User: The target is the CHC2 zinc finger domain-containing protein from Candidatus Phytoplasma solani, possibly just one domain of it.

Target sequence: MNQTLTREKIEYVKKNTPVLSLIQELLPNLQIKRKGKNYFSFCPFHSEKIASFCISVEKNIAVCMSYKVGGDSITILQKIKKD

Starting minibinder, 79 residues: MSKEMEKAYKIMESFLKTGEISPKEAEEFARAFIKARKEAIRKGRRSALLRLLAQFISLNLKPLLPPSVVKEFDEVLSQ

The predicted pose of the binder on its target:
């Protein structure tokens, strides 16, 4: 008998997995600088000369402002694995 | 990422895409996690990815797993 995914269970996993920790573990060469309450780097998913990849610990998301890619921990994991 | 973590990720990705997972896939996932977790313990390493996978197993997969696999999973989590 198969198991069906529920939204509540996947949301719990997302909430309890820090995006910053995933990025640091999976992209150890990414230079990340703290700027106020957020962290910034060059986007790991496309080339640019401006550090527009914003990691919000408070919201537990990471988004590239110029490339418009990012999201929660599972979304970020999926993007890292595709590259 | 280790070979076992890659295998576990691929099963999780399929589950996220289709919304369903079979008992065979659940067991493969859990066994891959157990092996990767044992290696991390031996090396004294922490992993956000392993934490994610552990939570995924605990919340979604345990009903599908043989009792012996559940026991082994719980043991490596307690270490």
């Amino acid at each position: 008998m198969n198991q069906t995914l529920t939204r509540e269970k996947i949301e719990y996993v997302k909430k309890n997995t820090p995006v910053l920790s995933l990025i640091q573990e999976l992209l150890p060469n990414l230079q990340i600088k703290r700027k106020g309450k957020n962290y910034f780097s060059f986007c790991p998913f496309h080339s640019e000369k401006i550090a527009s990849f914003c990691i919000s610990v408070e919201k537990n998301i990471a988004v590239c402002m110029s490339y418009k890619v990012g999201g929660d921990s599972i979304t970020i994991l999926q993007k890292i694995k595709k590259d | 990422m280790s070979k076992e973590m890659e295998k576990a990720y691929k099963i999780m990705e399929s589950f996220l895409k289709t919304g369903e997972i079979s008992p065979k896939e659940a067991e493969e996932f859990a066994r891959a996690f157990i092996k990767a977790r044992k290696e991390a313990i031996r090396k004294g390493r922490r992993s956000a990815l392993l934490r994610l996978l552990a939570q995924f197993i605990s919340l979604n997969l345990k009903p599908l797993l043989p009792p012996s696999v559940v026991k082994e999973f719980d043991e490596v989590l307690s270490q």

What site does the binder occupy?

Advisor: It covers a helical surface and the target's N-terminal loop. Binder helices 1 and 3 meet the target's hydrophobic Ile10, Val13, Leu22 and Leu77, with polar links to target Glu25 and Lys81. A binder loop pairs with the backbone of target Gln3 and Leu5. All structures and binding outcomes here are computed predictions, not measurements.

User: Is G19Q an upgrade over the starting design for binding?

Advisor: No, it's a predicted downgrade. Binder Gly19, in that loop, makes a backbone hydrogen bond with target Leu5. Glutamine rests against Leu5 without that bond, and binder Phe15 and Ile21 lose packing on target Thr4 and Gln3. Glycine may allow a backbone shape that the pairing needs. The starting design remains the parent sequence, the best so far, on which the next step builds.

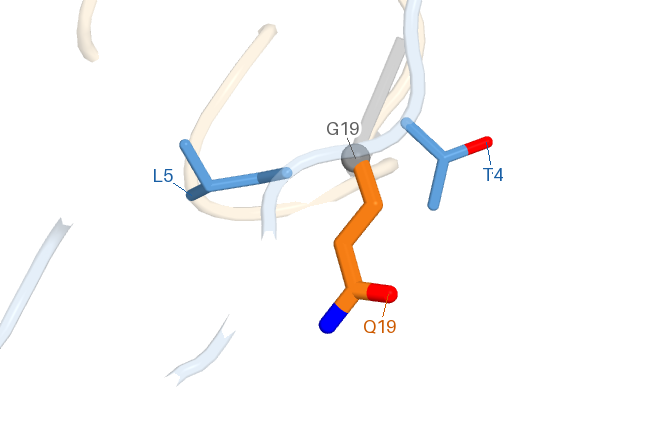
G19Q near target Thr4 and Leu5, with the old side chain gray, the new one orange and target residues blue. In every panel, a dashed line is a polar contact in that particular model; some don't hold up in repeat predictions, and the text doesn't count them.

User: Does L16N with A48W raise, lower or preserve binding?

Advisor: It lowers predicted binding sharply. In the parent sequence, Leu16 in helix 1 touches target Ile10, while Ala48 in helix 3 sits against target Ser21 and Leu22. The mutant cannot be placed reliably on the target. Asparagine may be too polar or tryptophan too bulky, but their effects can't be separated.

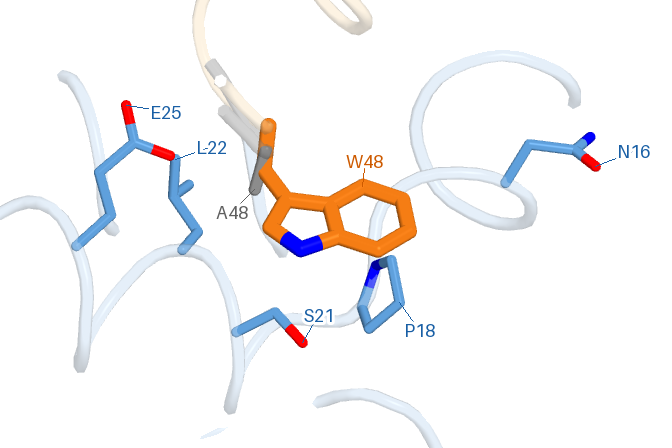
A48W with target Ser21, Leu22 and Glu25.

User: Estimate whether Y9I with L52V improves, impairs or maintains binding.

Advisor: It likely impairs it severely. Binder Tyr9 in helix 1 lies against target Leu77, Gln78 and Lys81, and binder Leu52 in helix 3 meets target Val13 and Thr17. No dependable bound arrangement emerges for the mutant. Both replacements are smaller and branch near the backbone, which could cost reach or helix stability.

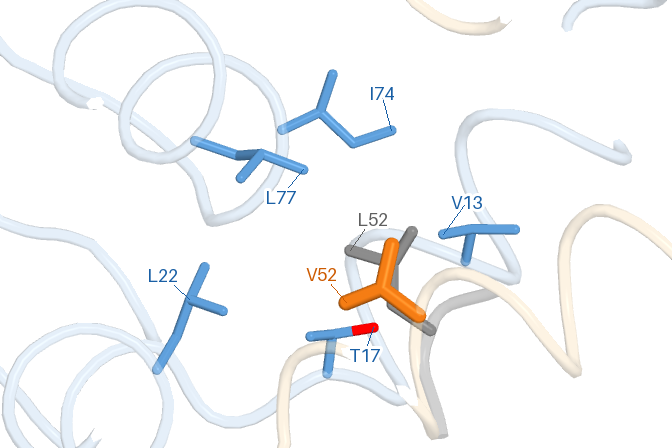
L52V among target Val13, Thr17, Ile74 and Leu77.

User: Is S22R with L52F an upgrade over the parent sequence?

Advisor: No, it's modelled as a downgrade. Binder loop position 22 only grazes target Asn2 with either side chain. Phe52 keeps leucine's partners and adds target Ile74 and Leu77, but the salt bridge from binder Glu6 to target Lys81 disappears, as does packing by binder Met1 on target Leu26 and binder Phe15 on target Thr4. The rigid ring may shift the binder, though arginine could also contribute.

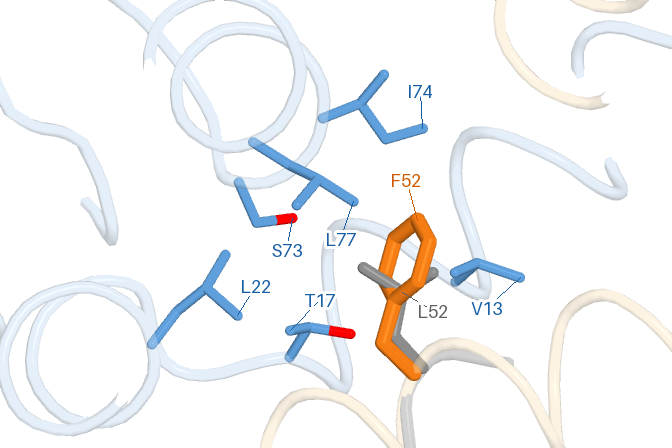
L52F with target Val13, Thr17, Ile74 and Leu77.

User: Does Y9L with L52Q raise, lower or preserve binding?

Advisor: It lowers it greatly in the prediction, leaving no trustworthy pose to inspect. The binder gives up its aromatic ring beside target Leu77 and puts a polar amide where leucine meets target Val13. Burying an amide without hydrogen-bond partners is costly, but either mutation could be responsible.

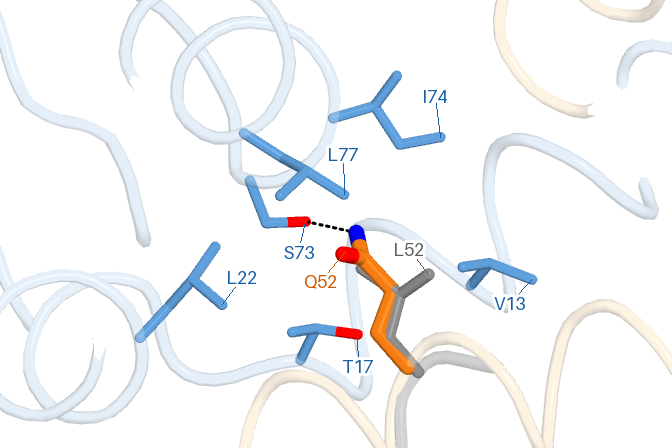
L52Q beside target Val13, Thr17 and Leu22.

User: Would L52M alone improve, impair or maintain binding?

Advisor: It likely improves it. Binder Met52 keeps target Thr17 and trades Val13 for Ser73 and Leu77. Methionine is hydrophobic like leucine, but longer and unbranched, so it may fit more easily between the target's helices. L52M joins the parent sequence.

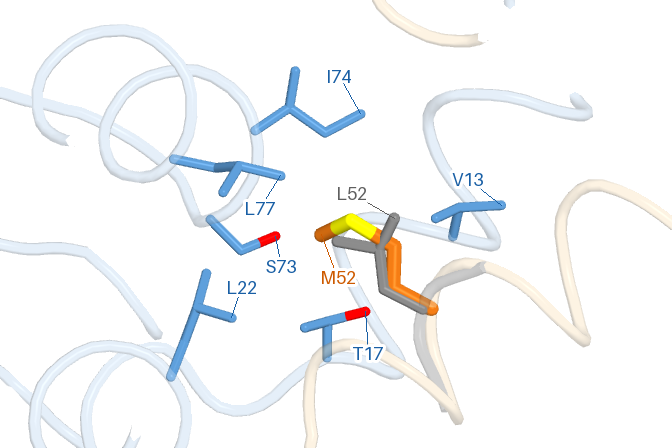
L52M among target Val13, Thr17, Ser73 and Leu77.

User: Is L64Y an upgrade over this new parent sequence?

Advisor: No, it's a computed downgrade. Binder Leu64 in helix 3 leans on target Gln3, whereas tyrosine finds no lasting contact. The larger ring may not fit beside the target's N-terminal loop, and leucine stays.

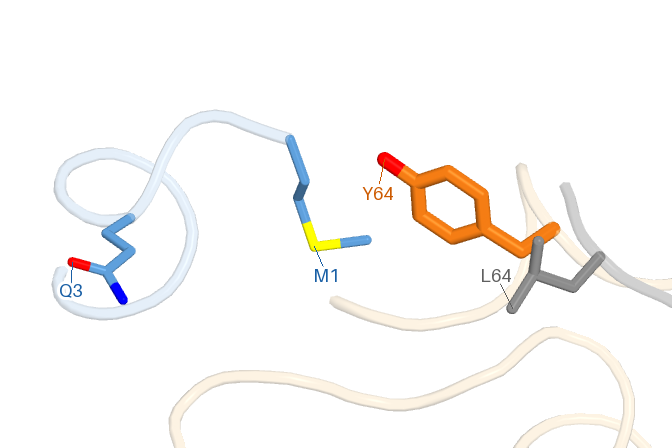
L64Y near target Met1 and Gln3.

User: Does Q55L raise, lower or preserve binding?

Advisor: It raises predicted binding. In the parent sequence, Gln55 in helix 3 only brushes target Tyr12, Val13, Asn16 and Thr17. Leucine settles against Asn16, although binder Arg51 loses its hydrogen bond to that residue's backbone and binder Met52 leaves target Ser73. A compact, nonpolar side chain that favors helices plausibly suits this partly hydrophobic patch. Q55L is carried forward.

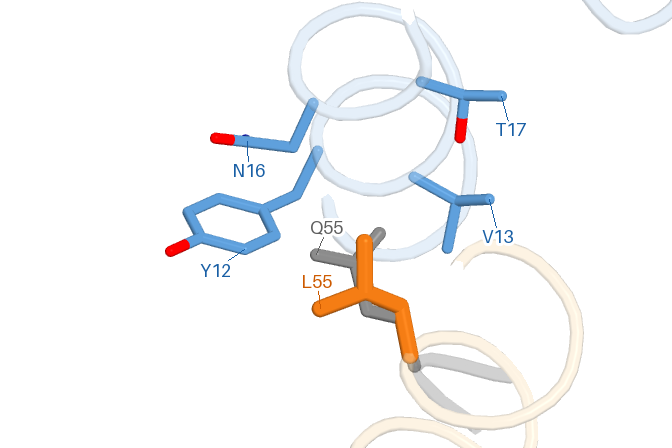
Q55L with target Tyr12, Val13, Asn16 and Thr17.

User: Estimate whether M1Y improves, impairs or maintains binding.

Advisor: It likely impairs it badly. Met1, at the binder's N-terminus, touches both target Leu26 and Lys81. Tyrosine keeps Leu26 and hydrogen-bonds to target Glu25, but lets go of Lys81. A flexible chain may fit here better than a ring, though the contacts hardly explain so large a drop.

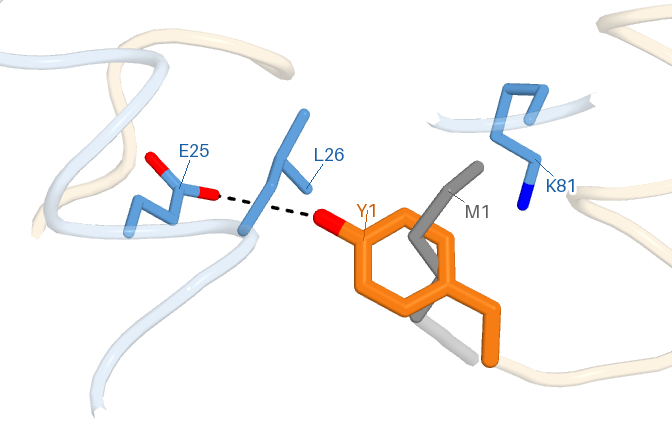
M1Y beside target Glu25, Leu26 and Lys81.

User: Is F15M an upgrade?

Advisor: No, it's predicted to be a sideways move. Binder Phe15 in helix 1 covers target Thr4 and Leu5, while methionine only skims Leu5. Binder Asn60 gains packing on Leu5, which may compensate. The parent sequence keeps phenylalanine.

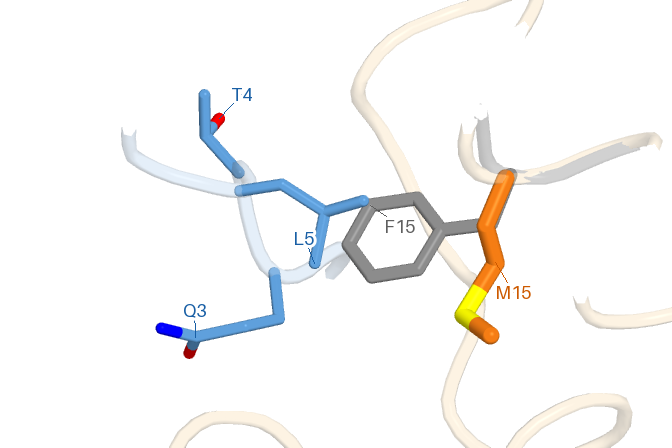
F15M with target Gln3, Thr4 and Leu5.

User: Does Y9V raise, lower or preserve binding?

Advisor: It's expected to preserve it. Like tyrosine, binder Val9 contacts target Leu77 and Lys81. Binder Glu13 takes over the Lys81 salt bridge from Glu6, and binder Met1 loses its packing. The ring seems dispensable, which casts suspicion on L52V and L52Q in the earlier pairs without proving them responsible. Tyr9 stays.

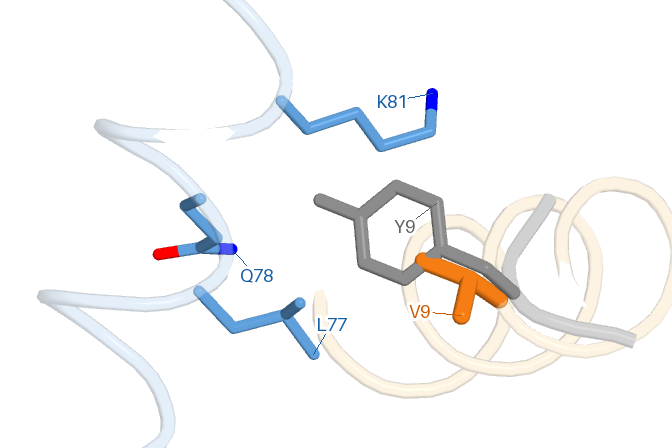
Y9V near target Leu77, Gln78 and Lys81.

User: Would L55F improve, impair or maintain binding?

Advisor: It likely impairs it. Binder Phe55 keeps leucine's contact with target Asn16 and adds Tyr12. Binder Arg51 regains its hydrogen bond, and Met52 reaches target Ser73 and Ile74. These gains don't explain the decline, but they show that more contact need not mean better predicted binding. Leu55 is retained.

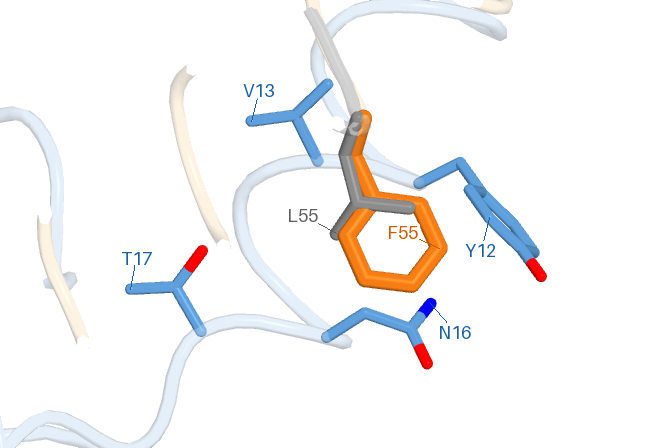
L55F beside target Tyr12 and Asn16.

User: Is P63Q an upgrade over the parent sequence?

Advisor: No, it's a sideways move in the prediction. Binder Pro63 in helix 3 scarcely reaches target Gln3, and glutamine forms a hydrogen bond to it. Such a bond may gain little because both amides can already bond with water. The mutation isn't kept.

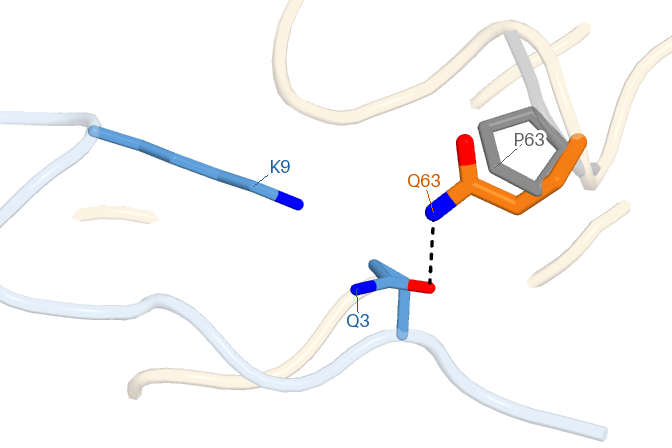
P63Q with target Gln3 and Lys9.

User: Indicate whether M1W raises, lowers or preserves binding.

Advisor: It lowers modelled binding steeply. Binder Trp1 keeps methionine's contact with target Lys81 but swaps target Leu26 for Leu77. Neither aromatic replacement touches Leu26 and Lys81 together, which suggests that bulky rings sit poorly here.

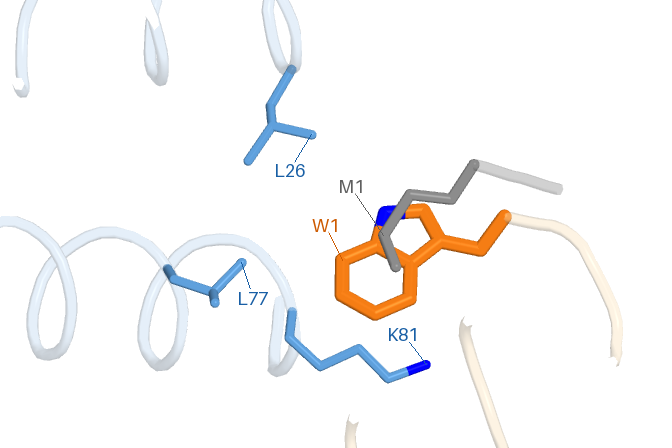
M1W among target Leu26, Leu77 and Lys81.

User: Would M5I improve, impair or maintain binding?

Advisor: It likely maintains it. Binder Met5 in helix 1 has only a glancing contact with target Glu25, and isoleucine has no consistent partner. Binder Tyr9 and Leu16 pick up target Gln78 and Leu5, respectively, without clear benefit. The position appears peripheral, and Met5 stays.

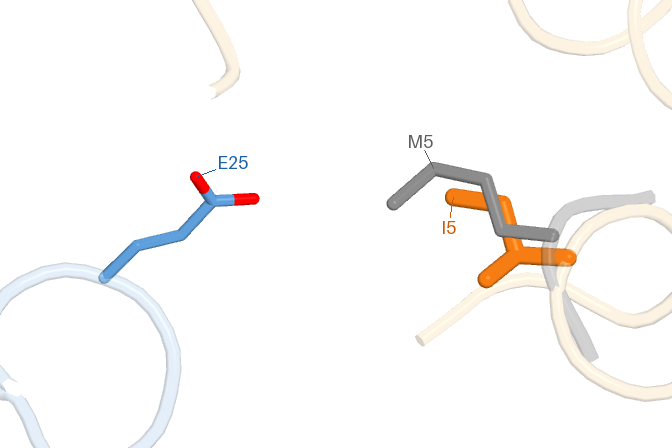
M5I near target Glu25.

User: Is L16Y an upgrade?

Advisor: No, it's a large predicted downgrade. Binder Tyr16 keeps leucine's contact with target Ile10 and adds Ile74. However, the binder loses its Glu6 salt bridge, along with packing by Met1 on target Leu26 and Ala48 on target Leu22. Target Lys82 gains a salt bridge with binder Glu13 but also lies near the like-charged binder Lys17. The bigger side chain may push helix 1 out of position.

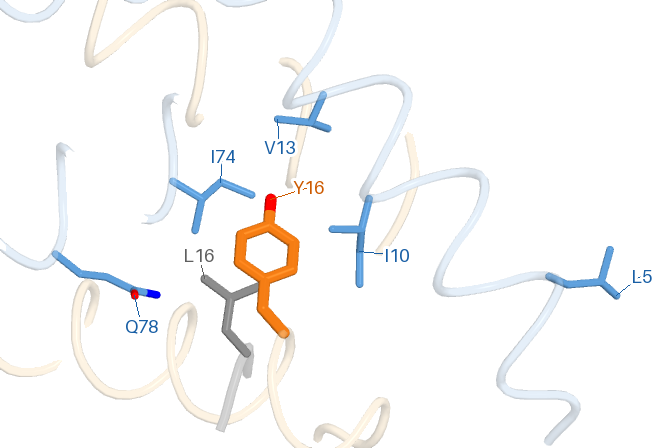
L16Y with target Leu5, Ile10 and Ile74.

User: Does E13I with A48T raise, lower or preserve binding?

Advisor: It raises computed binding. Binder Glu13 in helix 1 has no stable partner, whereas isoleucine rests on target Gln78. Binder Thr48 keeps alanine's packing on target Ser21 and Leu22 and its backbone hydrogen bond to Glu25. Elsewhere, binder Tyr9 gains a hydrogen bond to target Asp83 and Leu16 reaches target Leu5, while binder Met1 leaves target Leu26. Added nonpolar packing may help, but neither mutation can be credited alone. Both enter the parent sequence.

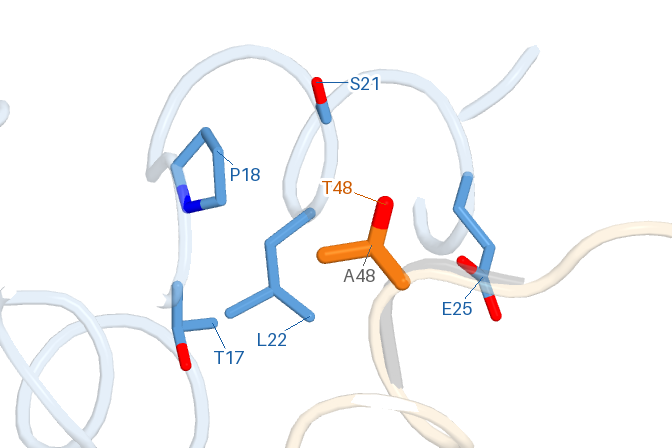
A48T beside target Ser21, Leu22 and Glu25.

User: Estimate whether L59K improves, impairs or maintains binding.

Advisor: It likely maintains it. Binder Leu59 in helix 3 lies against target Lys9 and Tyr12, and its backbone hydrogen-bonds to Lys9. Lysine keeps only Tyr12, perhaps through its long carbon chain. Why losing Lys9 costs so little is unclear. Leu59 stays.

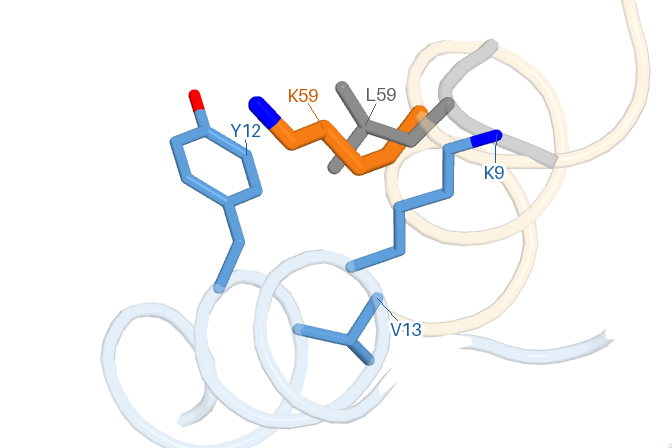
L59K with target Lys9, Tyr12 and Val13.

User: Which design is best overall?

Advisor: The one carrying E13I, A48T, L52M and Q55L. Its predicted binding is far better than the starting design's, and its interface is modelled with confidence.

Final sequence: MSKEMEKAYKIMISFLKTGEISPKEAEEFARAFIKARKEAIRKGRRSTLLRMLALFISLNLKPLLPPSVVKEFDEVLSQ

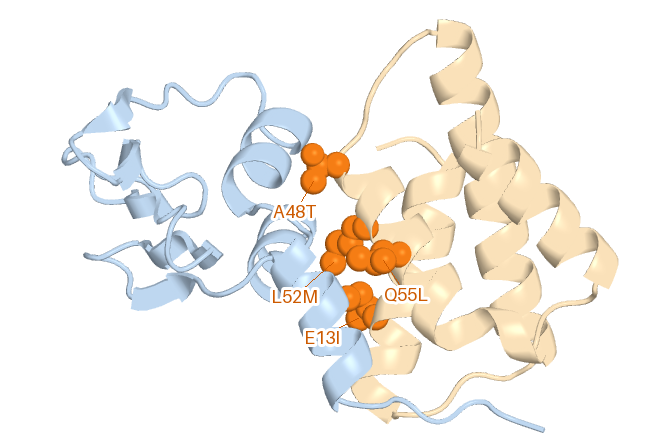
The whole final complex, with the target pale blue, the binder pale orange and side chains that differ from the start as orange spheres.

User: What does this target want from a binder?

Advisor: The predictions favor medium-sized, nonaromatic hydrophobic side chains at several positions facing the target's helices. The clearest cases are flexible Met52, which finally lies against target Val13, Thr17 and Ile74, and Leu55, against target Tyr12, Val13 and Asn16. They also favor binder Ile13 and Thr48 as a pair, and keeping binder Met1, Leu16 and Leu64.

Polar contacts frame that packing in the modelled complex. Binder Gly19 and Ile21 pair with the backbone of the target's N-terminal loop, binder residues 47 to 49 hydrogen-bond to target Glu25, and binder Glu6 meets target Lys81. Binder positions 5, 9, 15, 59 and 63 tolerate the single substitutions tried, without gain.

The predictions argue against replacing binder Gly19 with glutamine and against introducing aromatic rings at binder positions 1, 16, 55 and 64. Less certainly, because those mutations come in pairs, they disfavor asparagine at 16, tryptophan at 48, and valine, glutamine or phenylalanine at 52. Overall, they favor side chains that fit the available space over larger ones that merely touch more of the target.